# Reading a minibinder against an XRE-family HTH domain, one change at a time

The target is a transcriptional regulator with an XRE-family HTH domain, from Streptosporangiales.

Target sequence: MDAATRGQTIRRARKRRNLSQAALAGLVGRSESWLSQVERGKRKVDSHEALTRPAEVLRIDIRDLTGDEASDRIGARYAW

Starting binder sequence: SLEERRILEEIRKRARELLKMVNPNEPEDIGDVADDIAEVILKEAVKKYGISALMKLFGVPEEEVLGDIADEVLRVYRELQ

Folding the sequences together gives this model.
């Protein structure tokens, strides 16, 4: 998943929760500038570890931020 | 240092000018405004003072200078409220 798509996913999820950039940035322990750069695809956040807290706060599946890696697993939709 | 204080004062002055010109009305995404203004200030300040002076002023590597300028822009924004 590229940085632009990840950033858009984060921004949409934040806005669905009616959170300002200040509020989300504070909850994940980052600055508003950091969050702006991430949301606009200017800063890469590509480690699973760095995405865990944002996914928790936004109440979304972390795979929405890392991309769909499930197609390579036995647990894919069609396997059940 | 005196030079560092002078540079910071110029950055803050420029932030006030640009914030007044932009007159932001979307506080939910104020980080976007601050980052955009910081990009302008960074370009001007690198041309005037050089990147090494800015790195020394903020005590950060080059790739973090933009973020520190944006934090200063946000600080100025809050003062203008």
């Amino acid at each position: 998943m590229d940085a632009a798509t990840r950033g858009q996913t984060i921004r949409r999820a934040r806005k669905r929760r009616n959170l300002s950039q200040a509020a989300l940035a504070g909850l994940v322990g980052r600055s508003e500038s950091w969050l702006s750069q991430v949301e606009r695809g200017k800063r890469k956040v590509d480690s699973h570890e760095a995405l865990t807290r944002p996914a928790e706060v936004l109440r979304i599946d972390i795979r929405d931020l890392t991309g769909d890696e499930a197609s390579d697993r036995i647990g894919a939709r069609y396997a059940w | 240092s005196l030079e560092e204080r002078r540079i910071l004062e110029e950055i803050r002055k420029r932030a006030r000018e640009l914030l007044k010109m932009v007159n932001p009305n979307e506080p939910e995404d104020i980080g976007d405004v601050a980052d955009d203004i910081a990009e302008v200030i960074l370009k001007e300040a690198v041309k005037k003072y050089g990147i090494s002076a800015l790195m020394k002023l903020f005590g950060v590597p080059e790739e973090e200078v933009l973020g520190d300028i944006a934090d200063e822009v946000l600080r100025v924004y809050r003062e203008l409220q």

Structures and outcomes alike are computed here: a prediction model's judgement of the interface, not a laboratory measurement, decides whether a change counts as better or worse.

## D35→E

The starting design is the first parent. Its D35 sits in the binder's second helix. What happens when this aspartate becomes glutamate, with the same charge on a side chain one carbon longer?

Prediction: the D35→E mutant is expected to enhance affinity, and it becomes the new parent. In the starting design, D35 hydrogen-bonds to the target's S33 and Q37 and forms salt bridges with the target's R40 and K42. E35 keeps both hydrogen bonds and now also packs against S33 and Q37, although the two salt bridges are no longer seen. The likely reason is reach: the longer side chain can lie against the target while still bonding to it.

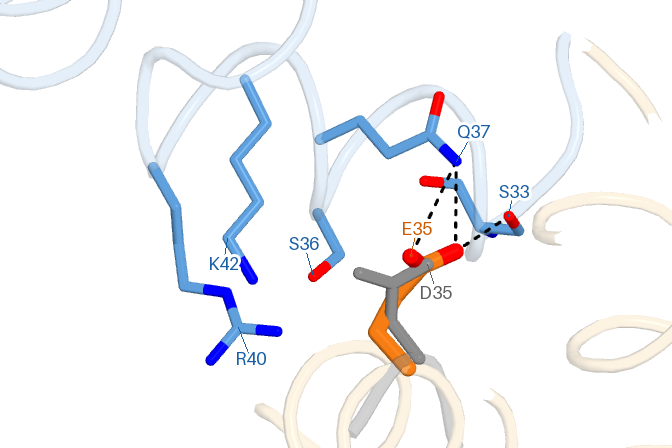
Close-up of D35→E, with the old side chain in gray, the new one in orange and the target's S33, S36, Q37, R40 and K42 in blue. These views use one predicted model apiece and draw its polar contacts as dashes; the discussion ignores those that don't recur across predictions.

## D29→E

The same swap can be tried in the loop just before the second helix, where the binder carries D29. Does D29→E help here, or is the shorter acid enough?

Prediction: binding is improved again, and E29 joins E35 in the parent. D29 forms salt bridges with three basic target residues, R11, R14 and K15. E29 holds all three and adds packing against the target's Q21. As an inference, the extra length again lets an acid keep its charge pairing while covering more of the target's surface.

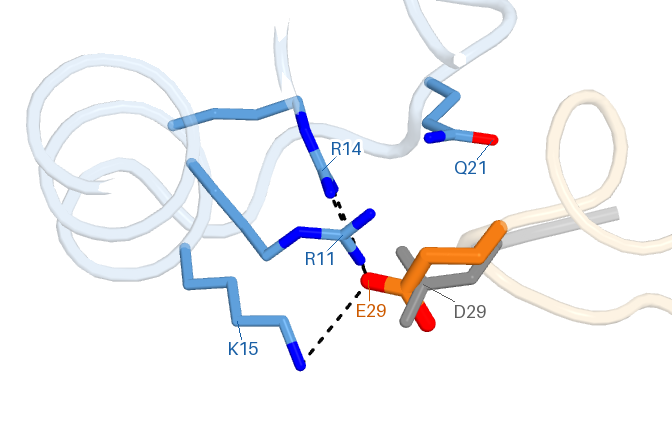
Close-up of D29→E, with the target's R11, R14, K15 and Q21.

## E26→L

A little earlier in the same loop is the binder's E26. What if this charged residue becomes a greasy leucine, E26→L?

Prediction: the mutant is expected to reduce affinity greatly, so the parent stays as it was. E26 has no lasting contact with the target, and the model does not settle on a trustworthy interface for the mutant. The contacts therefore don't explain the size of the drop. They do show that a residue can matter to the prediction without touching the target.

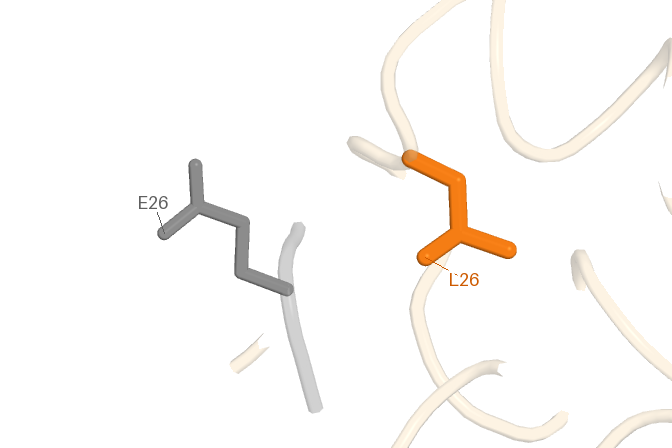
Close-up of E26→L, with the mutant laid onto the earlier design's pose and no target residue close enough to be drawn.

## V46→K

V46 lies toward the far end of the binder's second helix. Can V46→K, which trades a greasy side chain for a long charged one, be made at no cost?

Prediction: no, the mutant is predicted to bind far worse, and the parent is retained. Neither V46 nor K46 touches the target, yet contacts change elsewhere. The binder's E29 loses its salt bridge with the target's R11, and the backbones of I30 and D32 lose their hydrogen bonds to the target's Q21. D71 gains a hydrogen bond to S33, which evidently does not make up for this. One possible reading is that a charged lysine in place of valine disturbs the binder's own packing.

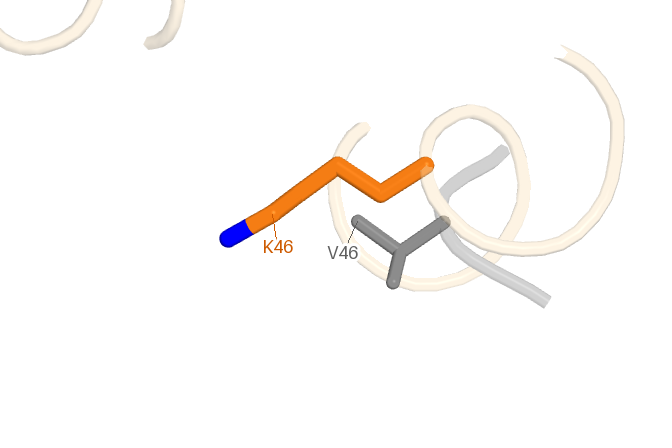
Close-up of V46→K, with no target residue close enough to be drawn.

## E28→K/D71→E

Now two changes arrive together. E28 is in the loop before the second helix, and D71 is in the fourth helix. What does the pair do when one acid becomes a base and the other simply grows longer?

Prediction: predicted affinity is much lower, and the parent is unchanged. At position 71 the contacts look richer: D71 only grazes the target's S31 and S33, while E71 packs on both and hydrogen-bonds to the backbone of E32 and S33. At position 28, the backbone hydrogen bonding with the target's Q21 disappears, and so does the one from I30. Lysine may suit this spot poorly because it brings positive charge near the target's basic R14 and K15, but the pair alone cannot assign the blame.

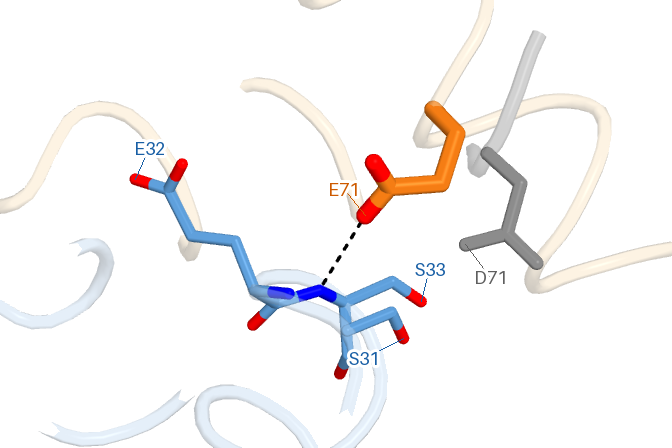
Close-up of D71→E from this double mutant, with the target's S31, E32 and S33.

## E35→Q

Return to position 35, where the parent now has glutamate. Glutamine has nearly the same shape but no charge. Is shape enough for E35→Q?

Prediction: the mutant is predicted to bind worse, and E35 stays. E35 hydrogen-bonds to the target's S33 and Q37 and packs on both, whereas Q35 only packs on Q37. The binder's D71 picks up a hydrogen bond to S33, without rescuing the result. The negative charge itself probably matters here, since the target's basic R40 and K42 are nearby.

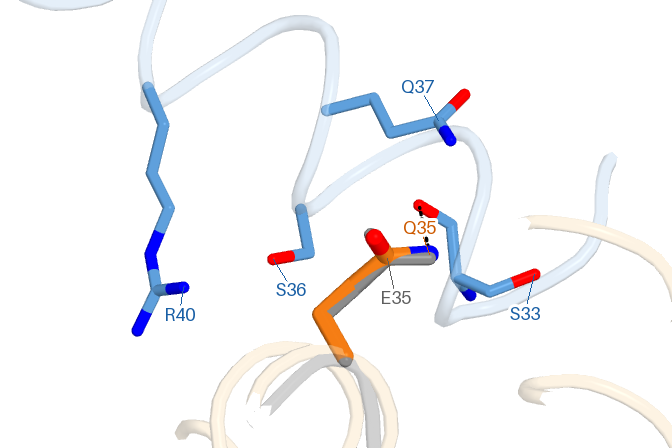
Close-up of E35→Q, with the target's S33, S36, Q37 and R40.

## A70→Q

A70 is a small residue in the binder's fourth helix. Would A70→Q, a longer polar side chain, find useful new partners?

Prediction: it finds partners, yet the change is predicted to diminish binding, and the parent keeps its alanine. A70 barely meets the target's S33, while Q70 packs on S33 and hydrogen-bonds to S36 and Q37. The binder's E35 also gains salt bridges with R40 and K42, and the backbone of G31 bonds to S36. Against that, the backbones of E28, I30 and D32 all lose their hydrogen bonds with the target's Q21. A fair inference is that the bulkier side chain shifts the binder, gaining contacts on one side and losing them on the other.

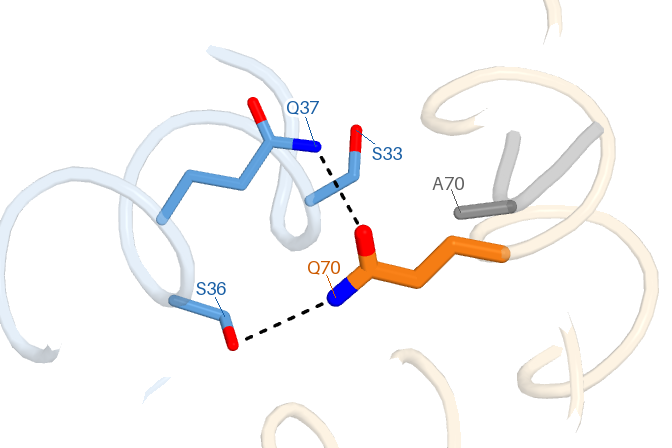
Close-up of A70→Q, with the target's S33, S36 and Q37.

## K13→R

K13 sits in the binder's first helix. K13→R swaps one positive residue for another. Should the interface notice?

Prediction: predicted binding is essentially unchanged, so the parent carries on with K13. Neither side chain has a lasting contact with the target. With the charge preserved and no target residue involved, little difference is to be expected.

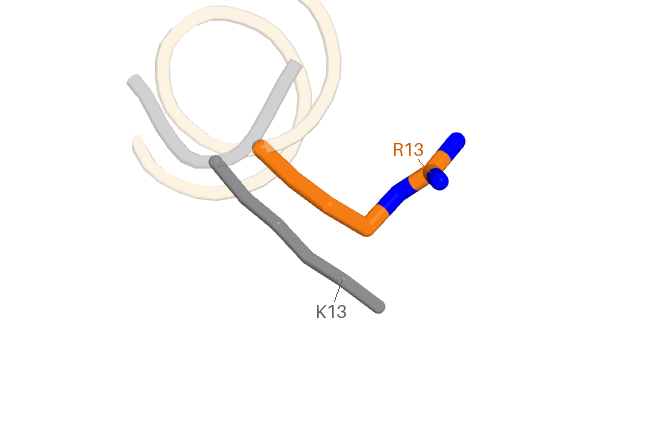
Close-up of K13→R, with no target residue close enough to be drawn.

## E26→L/D71→E

E26→L returns, this time paired with D71→E in the fourth helix. Can the longer acid at 71 offset the leucine in the loop?

Prediction: the double mutant is expected to reduce affinity greatly, and the parent stands. No dependable interface is predicted, so there are no new contacts to interpret at either position. Since E26→L alone has an equally severe predicted effect, the leucine is enough to account for the loss, and the pair says little about E71.

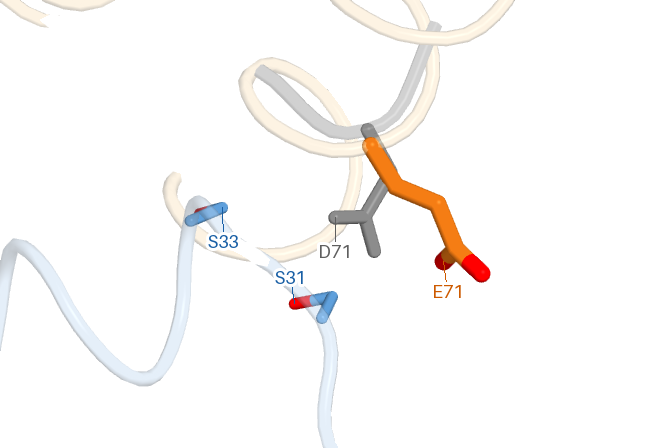
Close-up of D71→E from this double mutant, laid onto the earlier design's pose, with the target's S31 and S33.

## R78→N

R78 is near the end of the binder's fourth helix. What is lost if R78→N replaces a long basic side chain with a short neutral one?

Prediction: predicted affinity is lower, and R78 remains in the parent. R78 forms a salt bridge with the target's E32, and N78 makes no lasting contact at all. The simplest inference is that asparagine has neither the charge nor the length to replace that pairing.

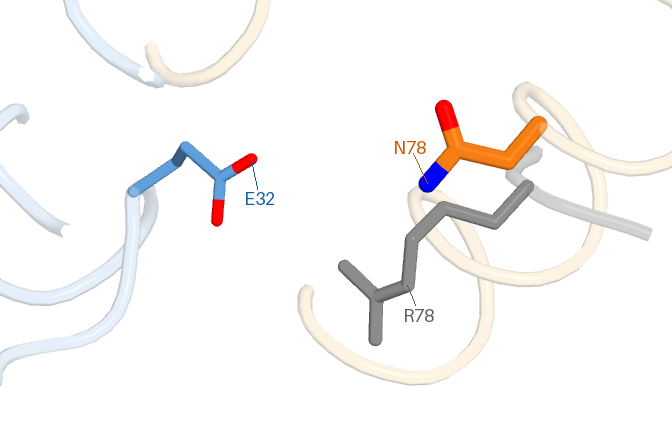
Close-up of R78→N, with the target's E32.

## A70→L

Glutamine has been tried at position 70. What about A70→L, which is bulky but greasy?

Prediction: the mutant is predicted to bind much worse, and the parent again keeps A70. The model finds no interface it can trust, so the leucine's contacts cannot be read. Taken with A70→Q, this suggests that size is the problem: both replacements are larger than alanine, at a place already close to the target.

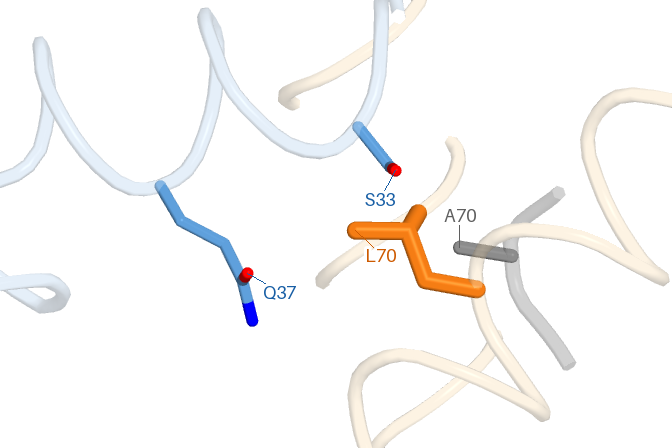
Close-up of A70→L, with the target's S33 and Q37.

## E28→F/D71→E

Position 28 gets another test, now with an aromatic residue, again alongside D71→E. Does phenylalanine do better than an acid in this loop?

Prediction: the pair is predicted to diminish binding, and the parent holds. F28 gains packing on the target's N18, L19 and S20 and keeps the backbone hydrogen bonding with Q21. E71 hydrogen-bonds to S31. Elsewhere, the binder's R78 loses its salt bridge with the target's E32, and E29 comes close to the binder's own E39, which has the same charge. Losing the negative charge at 28, near the target's R14 and K15, may also count, though the two changes cannot be separated.

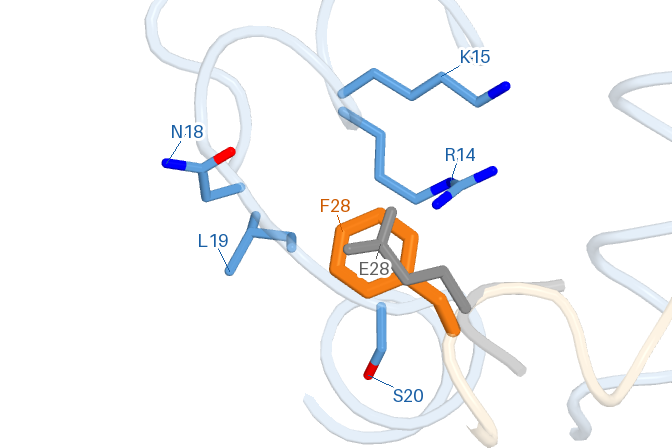
Close-up of E28→F from this double mutant, with the target's R14, K15, N18, L19 and S20.

## E35→R

At position 35, aspartate, glutamate and glutamine have been seen. What if the charge is reversed with E35→R?

Prediction: predicted binding is greatly reduced, and the parent keeps E35. The mutant has no reliable predicted interface, so the hydrogen bonds and packing that E35 makes with the target's S33 and Q37 have no clear replacement. Repulsion is the likely reason, since arginine puts a positive charge close to the target's R40 and K42.

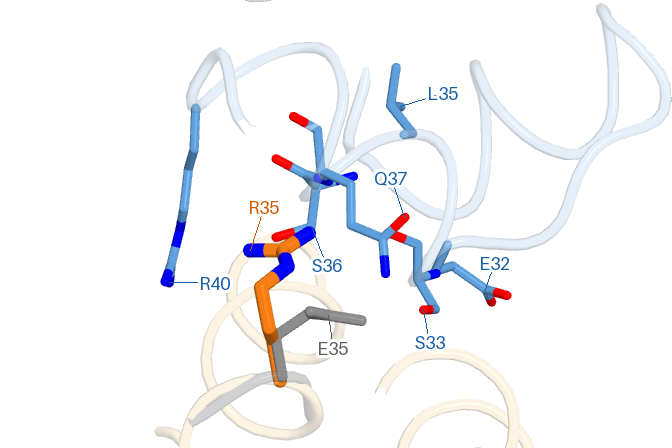
Close-up of E35→R, laid onto the earlier design's pose, with the target's E32, S33, L35, S36, Q37 and R40.

## I30→Q/D32→W

Both of these residues are at the start of the binder's second helix. I30→Q makes a greasy residue polar, and D32→W makes an acid large and aromatic. How does the target respond?

Prediction: the double mutant is expected to reduce affinity severely, and neither change is carried forward. In the parent, D32 forms salt bridges with the target's R11 and R40 and hydrogen-bonds to Q21 and S36, while I30 packs on E32. The mutant's interface cannot be placed with confidence. Tryptophan cannot supply the negative charge that R11 and R40 pair with, which is a probable factor, but the share owed to I30→Q is unknown.

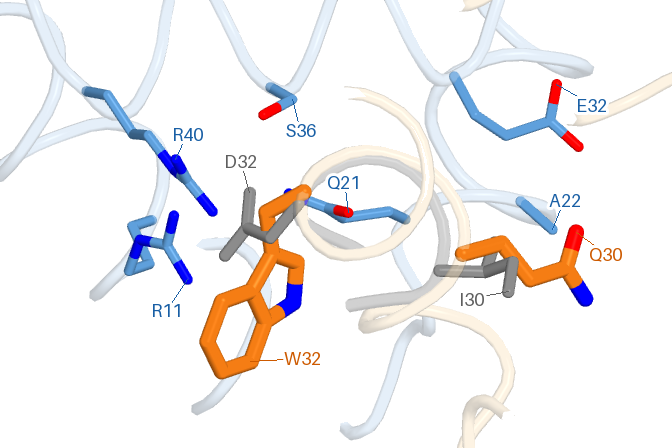
Close-up of I30→Q/D32→W, laid onto the earlier design's pose, with the target's R11, Q21, A22, E32, S36 and R40.

## G31→K/G67→D

Two glycines, one in the second helix and one in the fourth, gain charged side chains. Is there room for them?

Prediction: the mutant is predicted to bind far worse, so both glycines stay. In the parent, G31 hydrogen-bonds through its backbone to the target's Q21, and G67 lies lightly against S33 and Q37. With no trustworthy pose for the mutant, crowding by the added side chains is only an inference, and either change could be responsible.

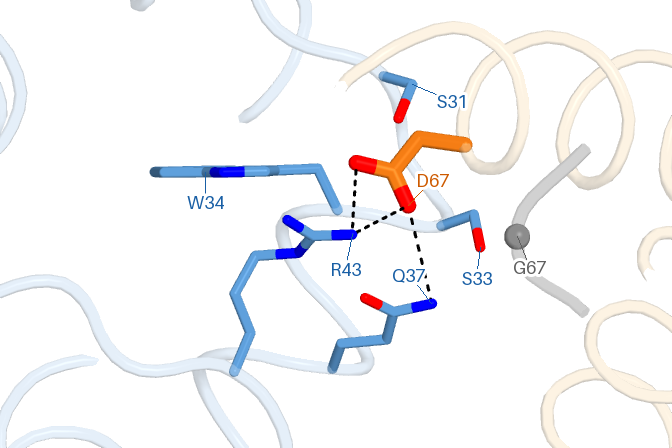
Close-up of G67→D from this double mutant, with the target's S31, S33, W34, Q37 and R43.

## G31→D/L74→A

G31 is changed once more, now to an acid, while L74 in the fourth helix shrinks to alanine. Does a negative charge fare better at 31?

Prediction: predicted affinity is far lower, and the parent is kept. L74 packs on the target's E32 in the parent, a contact that alanine is too small to match fully. Again the model gives no interface to rely on. Added bulk at 31 and lost bulk at 74 are both plausible causes, and nothing here separates them.

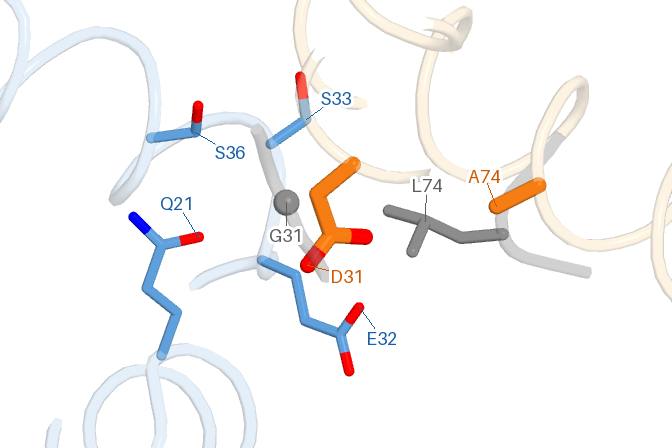
Close-up of G31→D/L74→A, with the target's Q21, E32, S33 and S36.

## P27→D/D71→E

D71→E appears again, now with P27→D in the loop before the second helix. Does this partner change the picture?

Prediction: the pair is predicted to boost binding, and both changes enter the parent. E71 packs on the target's S31 and S33 and hydrogen-bonds to the backbone of E32 and S33, where D71 only brushed the surface. D27, like P27, has no lasting contact. There are losses too: E28 and I30 give up their backbone hydrogen bonds with Q21, and E29 lets go of R11. The firmer contacts at 71 are a likely contributor, but the contacts don't reveal what D27 adds.

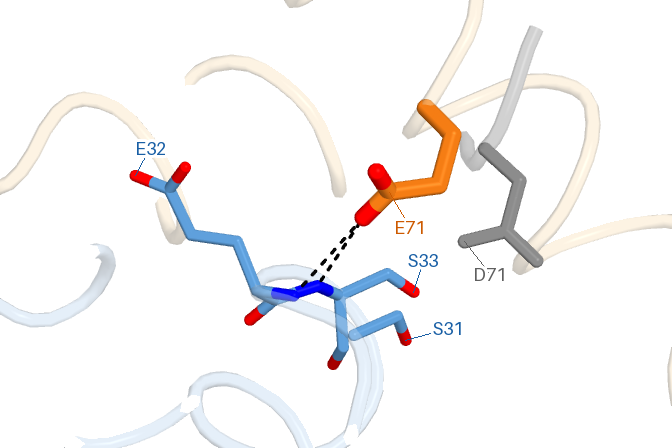
Close-up of D71→E from this double mutant, with the target's S31, E32 and S33.

## The best design

The last parent is the overall best. It carries P27→D, D29→E, D35→E and D71→E, and is predicted to bind far better than the starting design, with a confident interface.

Final binder sequence: SLEERRILEEIRKRARELLKMVNPNEDEEIGDVAEDIAEVILKEAVKKYGISALMKLFGVPEEEVLGDIAEEVLRVYRELQ

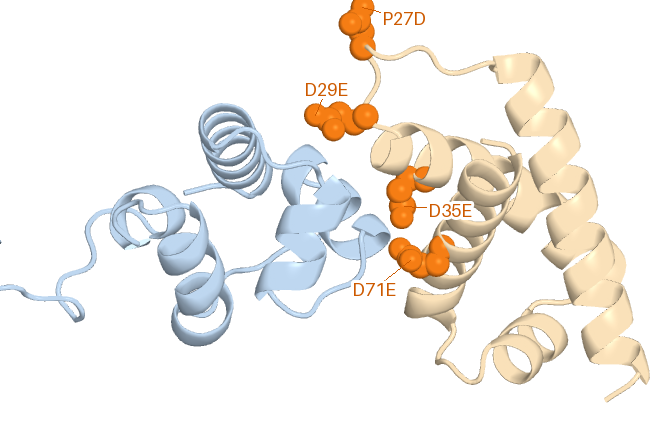
The whole final complex, with the target in pale blue, the binder in pale orange and the side chains that differ from the start as orange spheres.

## What this target wants from a binder

The target offers a largely basic face, and the predictions favor meeting it with acids. At the binder's 29 and 35, glutamate is preferred to aspartate. Position 35 wants both length and negative charge: glutamine is worse and arginine far worse. D32, D36, E39 and E64 pair with the target's R11, R40, K42 and R43. D32 was changed only alongside I30, and the other three were never tested, so their value is inferred from contacts.

The fourth helix meets a different patch. R78 should stay basic to pair with the target's E32, and A70 should stay small. Glutamate at 71 makes good contacts with S31, E32 and S33, but it was never tried alone, and it is predicted to help only alongside P27→D. L74 packs on E32 and is probably worth keeping.

Avoid leucine at 26 and lysine at 46, even though neither position touches the target. Be wary of replacing E28 with lysine or phenylalanine, or of adding side chains at G31 and G67, though those losses all came from paired changes. Finally, more contacts do not guarantee a better prediction: A70→Q gains several and still falls behind.